The only cysteine in this type II toxin-antitoxin system HicA family toxin from a Planctomycetaceae bacterium lay on a strand within the binding site. The site also took in neighboring loops and an arginine-bearing helix, and the binder was an 89-residue miniprotein. All structures and binding changes here came from computation, not from experiment.

Target sequence: MAKSLYRFIAMRPANRQLQQLLLDLGFEGRESVEPNCLVFEHAESKARILMPANRDEEPAREMDVISIRTHLMRRGHLDQAGFERFLKEGP

Starting binder: GKEFVYDLFGFPRPFTIEEKGNTVIISRKGNSVEVPREEFEELAEELIEEMLAEGLDVEKSKRYSLAYLAYLYIDELVREKKKKKKKKQ

Co-folded model of the target and the binder:
């Protein structure tokens, strides 16, 4: 319970906010071969992150927020404190 | 191989995963990619463990993580095929 702030919709960023975080970190987005999906790629780290297309103003799903956090931390783009600051303050 | 169906981003997207020696074969819509088994399992386990640490359901976490990785590998394969086809033309 105490670890997961993402269960409540009000505690999750909109997909647009996550997309902007990725752009600020140097990722570039493109359409996936899968319908309604975007792929964000970082040229230096080779990190790849899937995001929904056409849902920019919707709150990101809990598992998507966790997945993005995991991938960003794995490749050193952000530590956990940095990601939590983004969730509280936005991009 | 075993068929999975997952609603990734509101759209069900069936795929199969098959173990073949030291590789995993991921297939969707007639595209198949072989991935080193150890690499696939490490990435999947890491993502699953992070979701379990947040209190998410085991089966949902596994299904999401496998789907997420499968779509990334298939996307990469299809893009590489397009690059190869353009070079031949």
């Amino acid at each position: 319970m105490a670890k997961s702030l993402y269960r409540f919709i009000a505690m999750r960023p909109a997909n647009r906010q996550l997309q902007q975080l990725l752009l600020d970190l140097g990722f570039e987005g493109r359409e996936s071969v899968e319908p309604n999906c975007l792929v964000f790629e970082h040229a230096e780290s080779k990190a790849r992150i899937l995001m929904p297309a056409n849902r920019d103003e919707e709150p990101a799903r809990e598992m998507d927020v966790i997945s993005i956090r995991t991938h960003l931390m794995r490749r050193g783009h952000l530590d956990q404190a940095g990601f939590e600051r983004f969730l509280k303050e936005g991009p | 191989g075993k068929e999975f169906v997952y609603d990734l981003f509101g759209f069900p997207r069936p795929f199969t995963i098959e173990e073949k020696g030291n590789t995993v074969i991921i297939s969707r819509k007639g595209n198949s990619v072989e991935v080193p088994r150890e690499e696939f399992e490490e990435l999947a386990e890491e993502l699953i463990e992070e979701m379990l640490a947040e209190g998410l359901d085991v089966e949902k976490s596994k299904r999401y993580s496998l789907a997420y990785l499968a779509y990334l590998y298939i996307d990469e394969l299809v893009r590489e095929k397009k690059k190869k086809k353009k070079k031949k033309q």

Each candidate was built on the parent, the best design up to that point, and compared with it.

## Candidate 1

F9M/Y68L/V78N was predicted to bind worse. The binder's loop residue F9 had packed against target C37, L50, M51, P52 and D64, whereas methionine reached only P52. On helix 2, L68 lost the tyrosine's hydrogen bond to the target L50 backbone, while N78 still touched target V33. The emptied hydrophobic patch was a plausible cause, though no mutation was isolated.

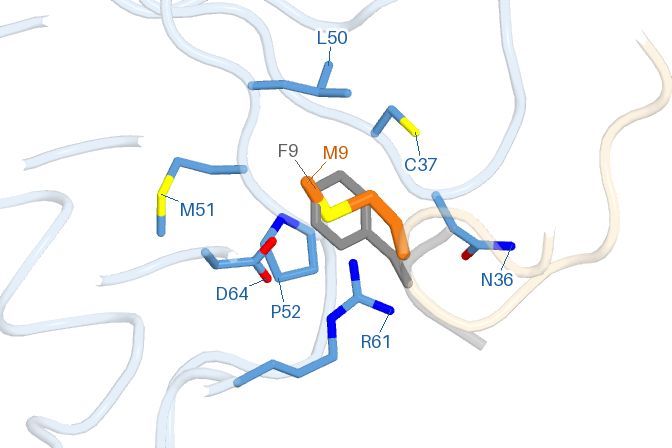
F9M near target C37, L50, M51 and P52, with the old side chain gray, the new one orange and target residues blue. These views use one predicted model apiece and draw its polar contacts as dashes; the text goes by what most predictions agree on, which may be fewer bonds.

## Candidate 2

F9I/E50R was predicted to weaken binding greatly. Isoleucine, shorter and branched, reached only target C37 and P52. On helix 1, E50R removed a salt bridge to target R69 and put a positive charge in its place. Either could have hurt.

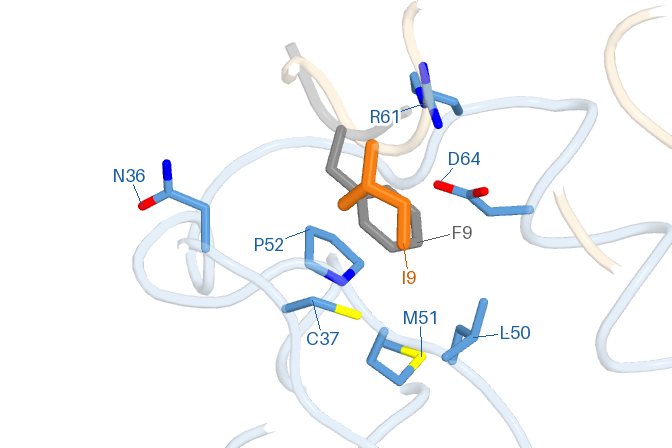
F9I with target C37, L50, M51 and P52.

## Candidate 3

L43E/Y68L/L72S was predicted to bind far better and became the parent. On helix 2, S72 kept the backbone hydrogen bond to target R48 and added one through its hydroxyl. L68 still packed on target L50, while E43 on helix 1 only grazed target R74. A small polar residue may have suited the space beside R48, but the three mutations shared the credit.

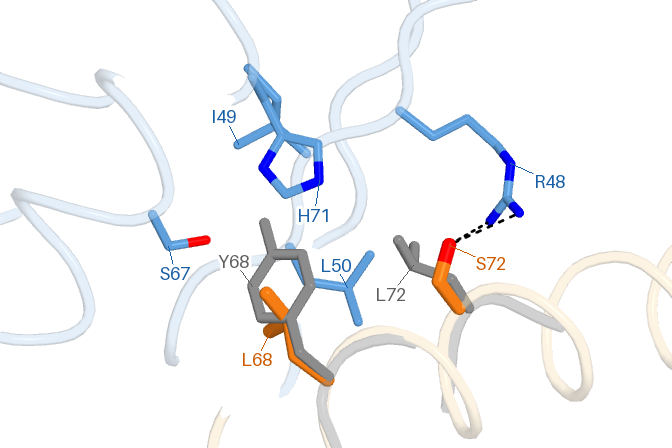
Y68L and L72S with target R48, L50 and H71.

## Candidate 4

L47T/E54D/D75S was computed to be highly unfavorable, and no reliable complex emerged. In the parent, helix 1 had placed L47 against target S67, T70 and H71 and paired E54 with target R69, while D75 on helix 2 paired with target R30. Shrinking all three may have removed too much support.

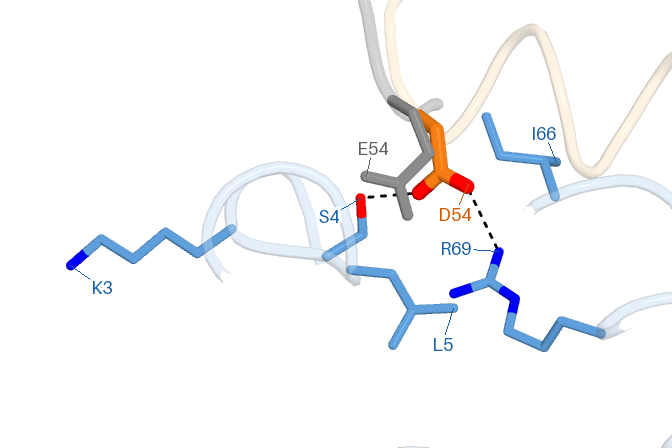
E54D near target S4, I66 and R69.

## Candidate 5

F11Q/L47I was predicted to weaken binding. On strand 2, F11 had rested on target P35 and N36, but glutamine made only glancing contacts. I47 kept target H71 and lost S67 and T70, suggesting that leucine's shape mattered as well as its hydrophobicity.

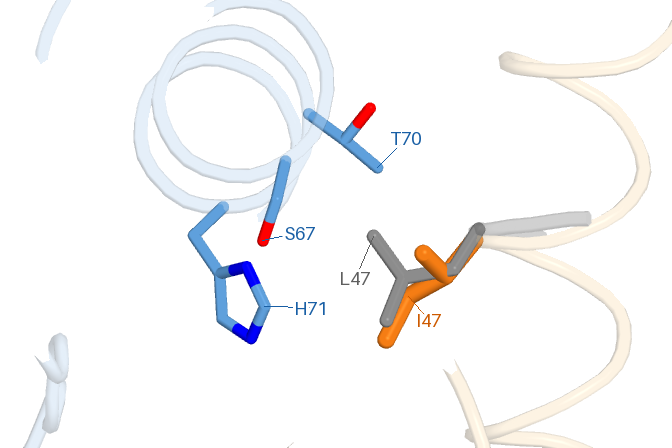
L47I with target S67, T70 and H71.

## Candidate 6

L47N/E54F/Y64L was predicted to bind much worse, with no dependable pose. It made position 47 polar, removed the acid that paired with target R69, and took away the helix 2 tyrosine that hydrogen-bonded to target D64. All three had gripped the same target helix, which may explain the size of the loss.

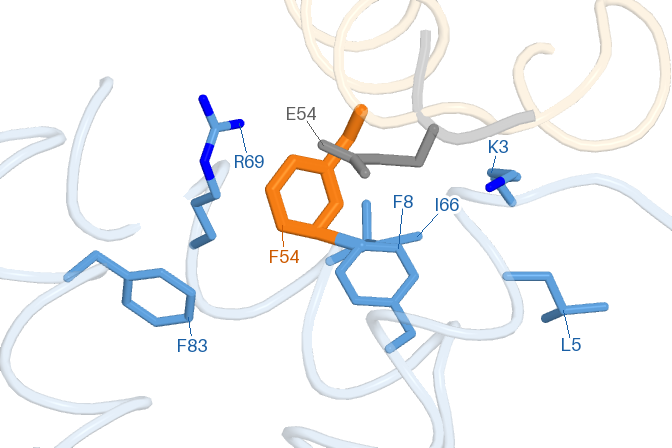
E54F near target L5, I66 and R69.

## Candidate 7

A large weakening of binding was predicted for E50Q/L68F/D75N. The amides still made hydrogen bonds, Q50 to target R69 and N75 to target S32, but both salt bridges were gone. F68 added contact with target H71, while binder S72 lost its backbone bond to target R48. Neutral amides seemed a poor replacement for at least one of the acids.

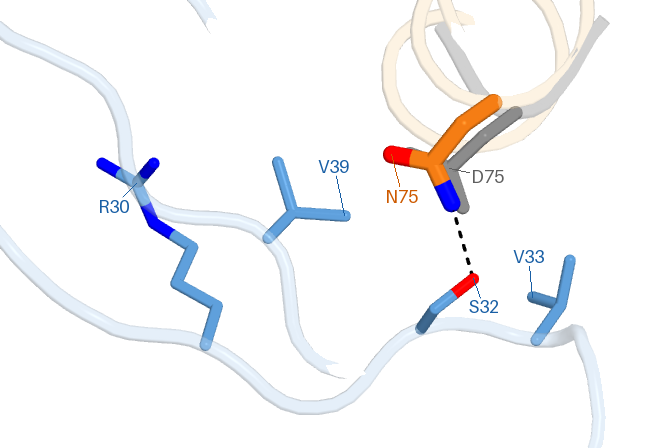
D75N with target R30, S32, V33 and V39.

## Candidate 8

R28Y/K60E was predicted to strengthen binding, and both mutations were carried forward. On strand 3, Y28 replaced a salt bridge to target E34 with a hydrogen bond and packing, and the binder's K29 took up the charge pairing. On helix 2, E60 settled against target M63, which lysine had hardly reached. Making the binder less positive may also have suited this arginine-rich site.

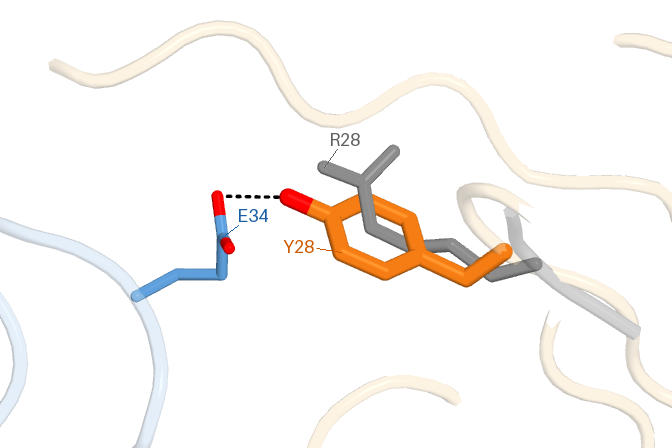
R28Y with target E34.

## Candidate 9

R13D/E46R/L47W was computed to be very unfavorable. On strand 2, D13 lost a hydrogen bond to the target P35 backbone and put an acid near target E34. On helix 1, R46 faced target R74, formerly its salt-bridge partner. W47 added contact with target H71 and binder E43 paired with R74, but the two repulsions probably outweighed these gains.

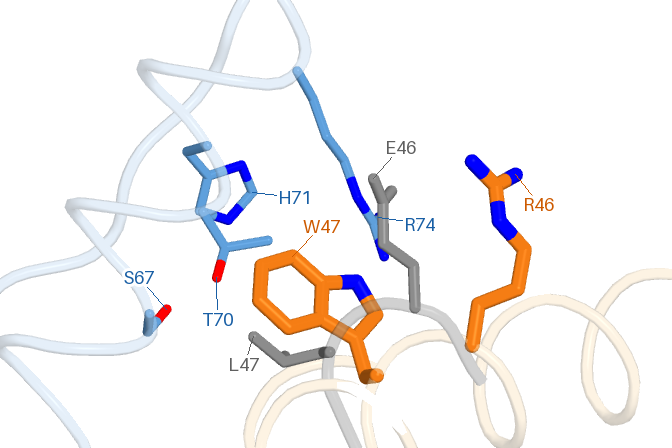
L47W and E46R with target S67, T70, H71 and R74.

## Candidate 10

Y28F/M51Q/E76N left predicted binding about the same, so the parent stayed. F28 packed on target E34 without the hydrogen bond, hinting that the hydroxyl was dispensable. On helix 1, Q51 kept methionine's contacts with target M63 and I66 and added a bond to the M63 backbone. On helix 2, N76 still rested against target R48.

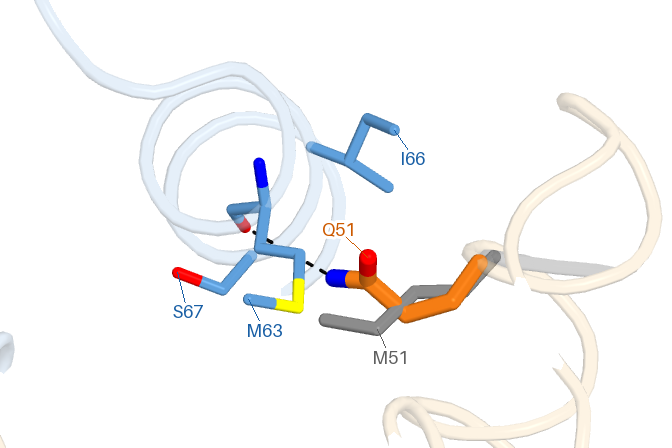
M51Q with target M63, I66 and S67.

## Candidate 11

R63K/Y71L made little difference to predicted binding. Neither helix 2 residue at binder position 63 held a lasting contact. L71 lost tyrosine's hydrogen bonds to target S32 and the E34 backbone but still packed on target E34, C37 and L50. Filling that space appeared to be enough, perhaps helped by a new bond from binder D75 to target S32.

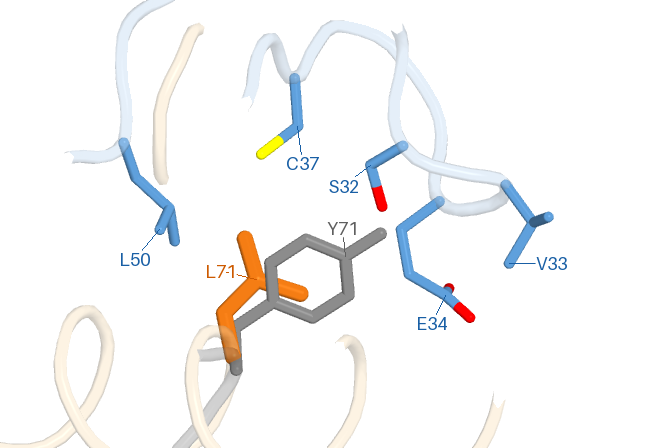
Y71L with target S32, E34, C37 and L50.

## Candidate 12

R13N/R79Q was predicted to bind worse. On helix 2, Q79 stayed against target R30 and removed a like-charge pairing, which should have helped. However, the shorter N13 lost the bond to the target P35 backbone, and binder G10 and F11 came away from the same target loop. That loosening seemed the likelier cause.

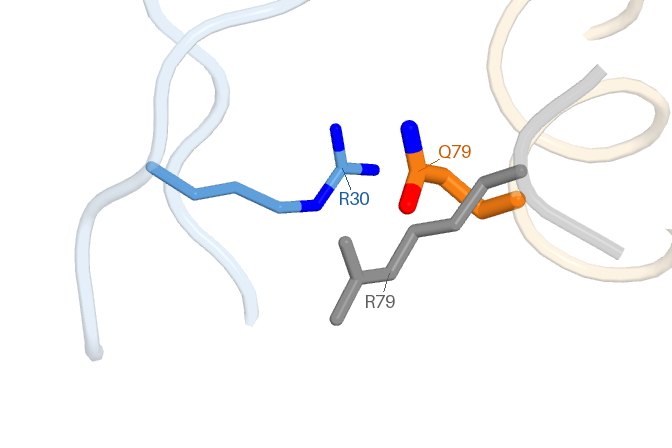
R79Q with target R30.

## Candidate 13

E50M/E60D was computed to be roughly neutral. M50 gave up the salt bridge to target R69 but stayed on T70, and D60 only brushed target M63. The charge at binder position 50 therefore looked expendable, possibly because binder E54 also paired with R69. This shifted suspicion toward the mutations that had accompanied E50R and E50Q.

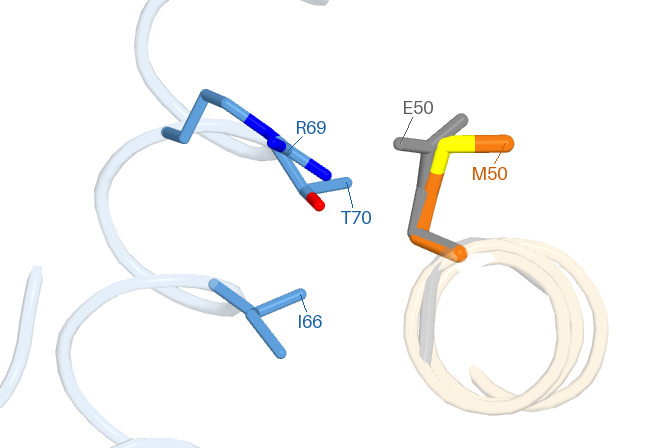
E50M with target I66, R69 and T70.

## Candidate 14

K29Q/S72Q/D75P was predicted to weaken binding sharply. The loop residue Q29 let go of target E34, and Q72 traded its side-chain bond to target R48 for one to H71. P75 lost the salt bridges to target R30 and R48 along with contacts to S32 and V33. Proline, which lacks a backbone NH, may also have distorted helix 2.

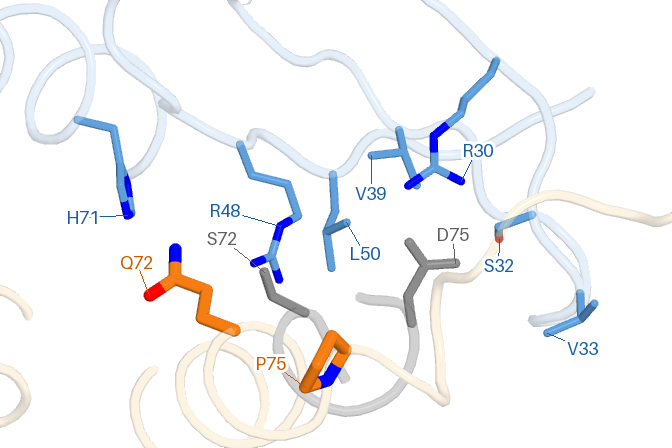
D75P and S72Q with target R30, S32, V33, R48 and H71.

## Candidate 15

E43Q/S72L/R79E was predicted to bind far worse. Q43 remained marginal, and E79 gained a salt bridge to target R30. Restoring leucine at 72 removed the side-chain bond to target R48, and binder F9 and G10 lost their hold on target N36. With leucine and glutamine both in poorer designs, the small serine looked like an important part of candidate 3's gain.

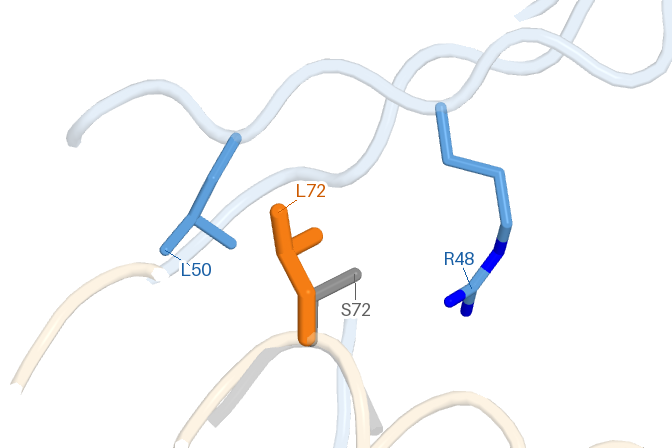
S72L with target R48 and L50.

## Candidate 16

K29P/L68F/D75V was computed to be strongly unfavorable. P29 lost target E34, and F68 again reached target H71. V75 touched only target V39, leaving R30 and R48 without the aspartate between them. Every replacement of D75 had accompanied a large predicted loss, pointing to a need for its charge, although it was never mutated alone.

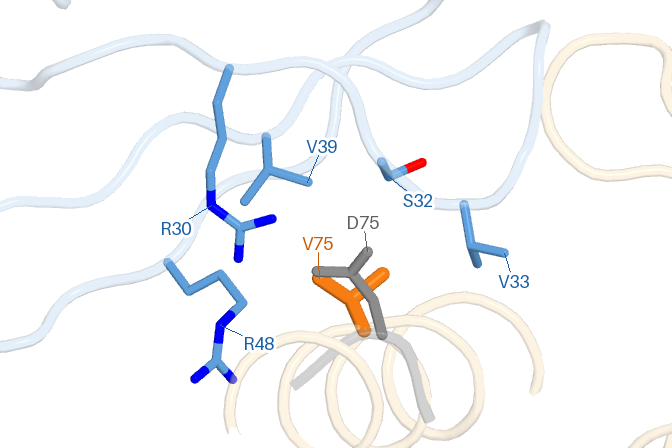
D75V with target R30, V33, V39 and R48.

## Candidate 17

Predicted binding hardly changed with F11V/R79Y. V11 kept target N36 but not P35, and Y79 lay against target R30 without repelling it. Binder F9 and G10 lost their bonds to target N36, so those bonds did not seem essential, at least when binder R13 gained a salt bridge to target E34.

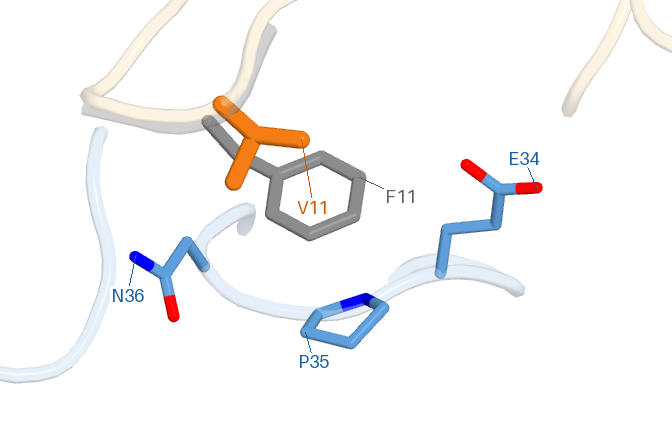
F11V with target E34, P35 and N36.

## Candidate 18

F9M/F11G/E54S was predicted to bind much worse. This time M9 covered target C37, L50, M51 and P52, losing only N36, while G11 made no stable contact. S54 kept target I66 but lost S4, Y6 and the R69 salt bridge. The losses at binder positions 11 and 54 offered the clearer explanation, and glycine may also have weakened strand 2.

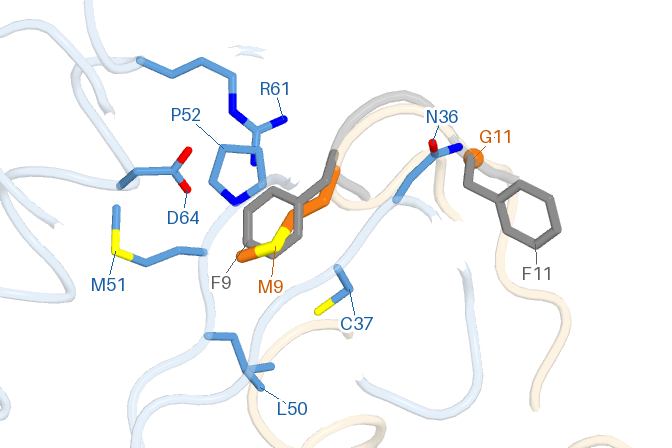
F9M and F11G with target N36, C37, L50, M51 and P52.

## Candidate 19

F11V/Y28H/Y71L was predicted to bind about as well as the parent. V11 packed on target P35 and N36, H28 kept a hydrogen bond to target E34, and L71 again covered target E34, C37 and L50. Smaller side chains apparently sufficed at all three positions.

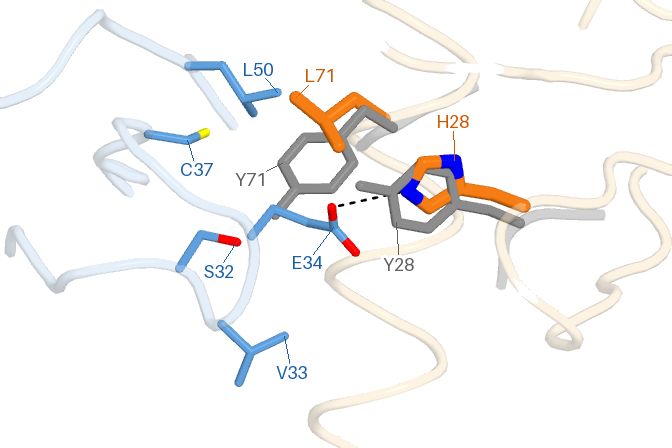
Y71L and Y28H with target S32, E34, C37 and L50.

## The resulting design

The best design overall was candidate 8, carrying R28Y/L43E/K60E/Y68L/L72S. It was predicted to bind far better than the start, with a confidently modelled interface.

Final binder: GKEFVYDLFGFPRPFTIEEKGNTVIISYKGNSVEVPREEFEEEAEELIEEMLAEGLDVEESKRYSLALLAYSYIDELVREKKKKKKKKQ

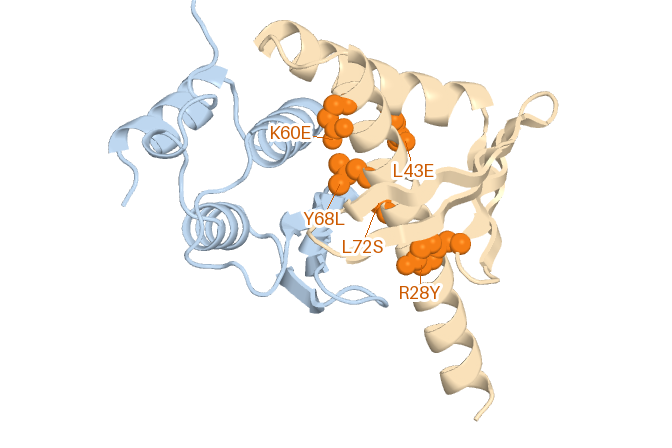
The final complex, with the target pale blue, the binder pale orange and the mutated side chains as orange spheres.

## What the target wanted

Because mutations always came in groups, these preferences were inferred from patterns. Around the target's arginines, the predictions favored aspartate at binder position 75 between R30 and R48, a small serine at 72 beside R48, and a full-length glutamate at 54 for R69. Glutamate at 46, facing R74, had weaker support.

For packing, they favored phenylalanine at binder position 9 over target C37, L50, M51 and P52, and leucine at 47 against target S67 and T70. A nonpolar side chain at 11 and a long arginine at 13 suited the target's P35 loop. Binder Y64 and K29 were replaced only alongside other suspect mutations, so their value stayed uncertain.

There was latitude at binder position 28 (tyrosine, phenylalanine or histidine), 50 (glutamate or methionine), 51 (methionine or glutamine) and 71 (tyrosine or leucine). The predictions argued against removing the acids at 54 and 75, enlarging 72, replacing F9 or L47, or setting like charges against target R74 and E34.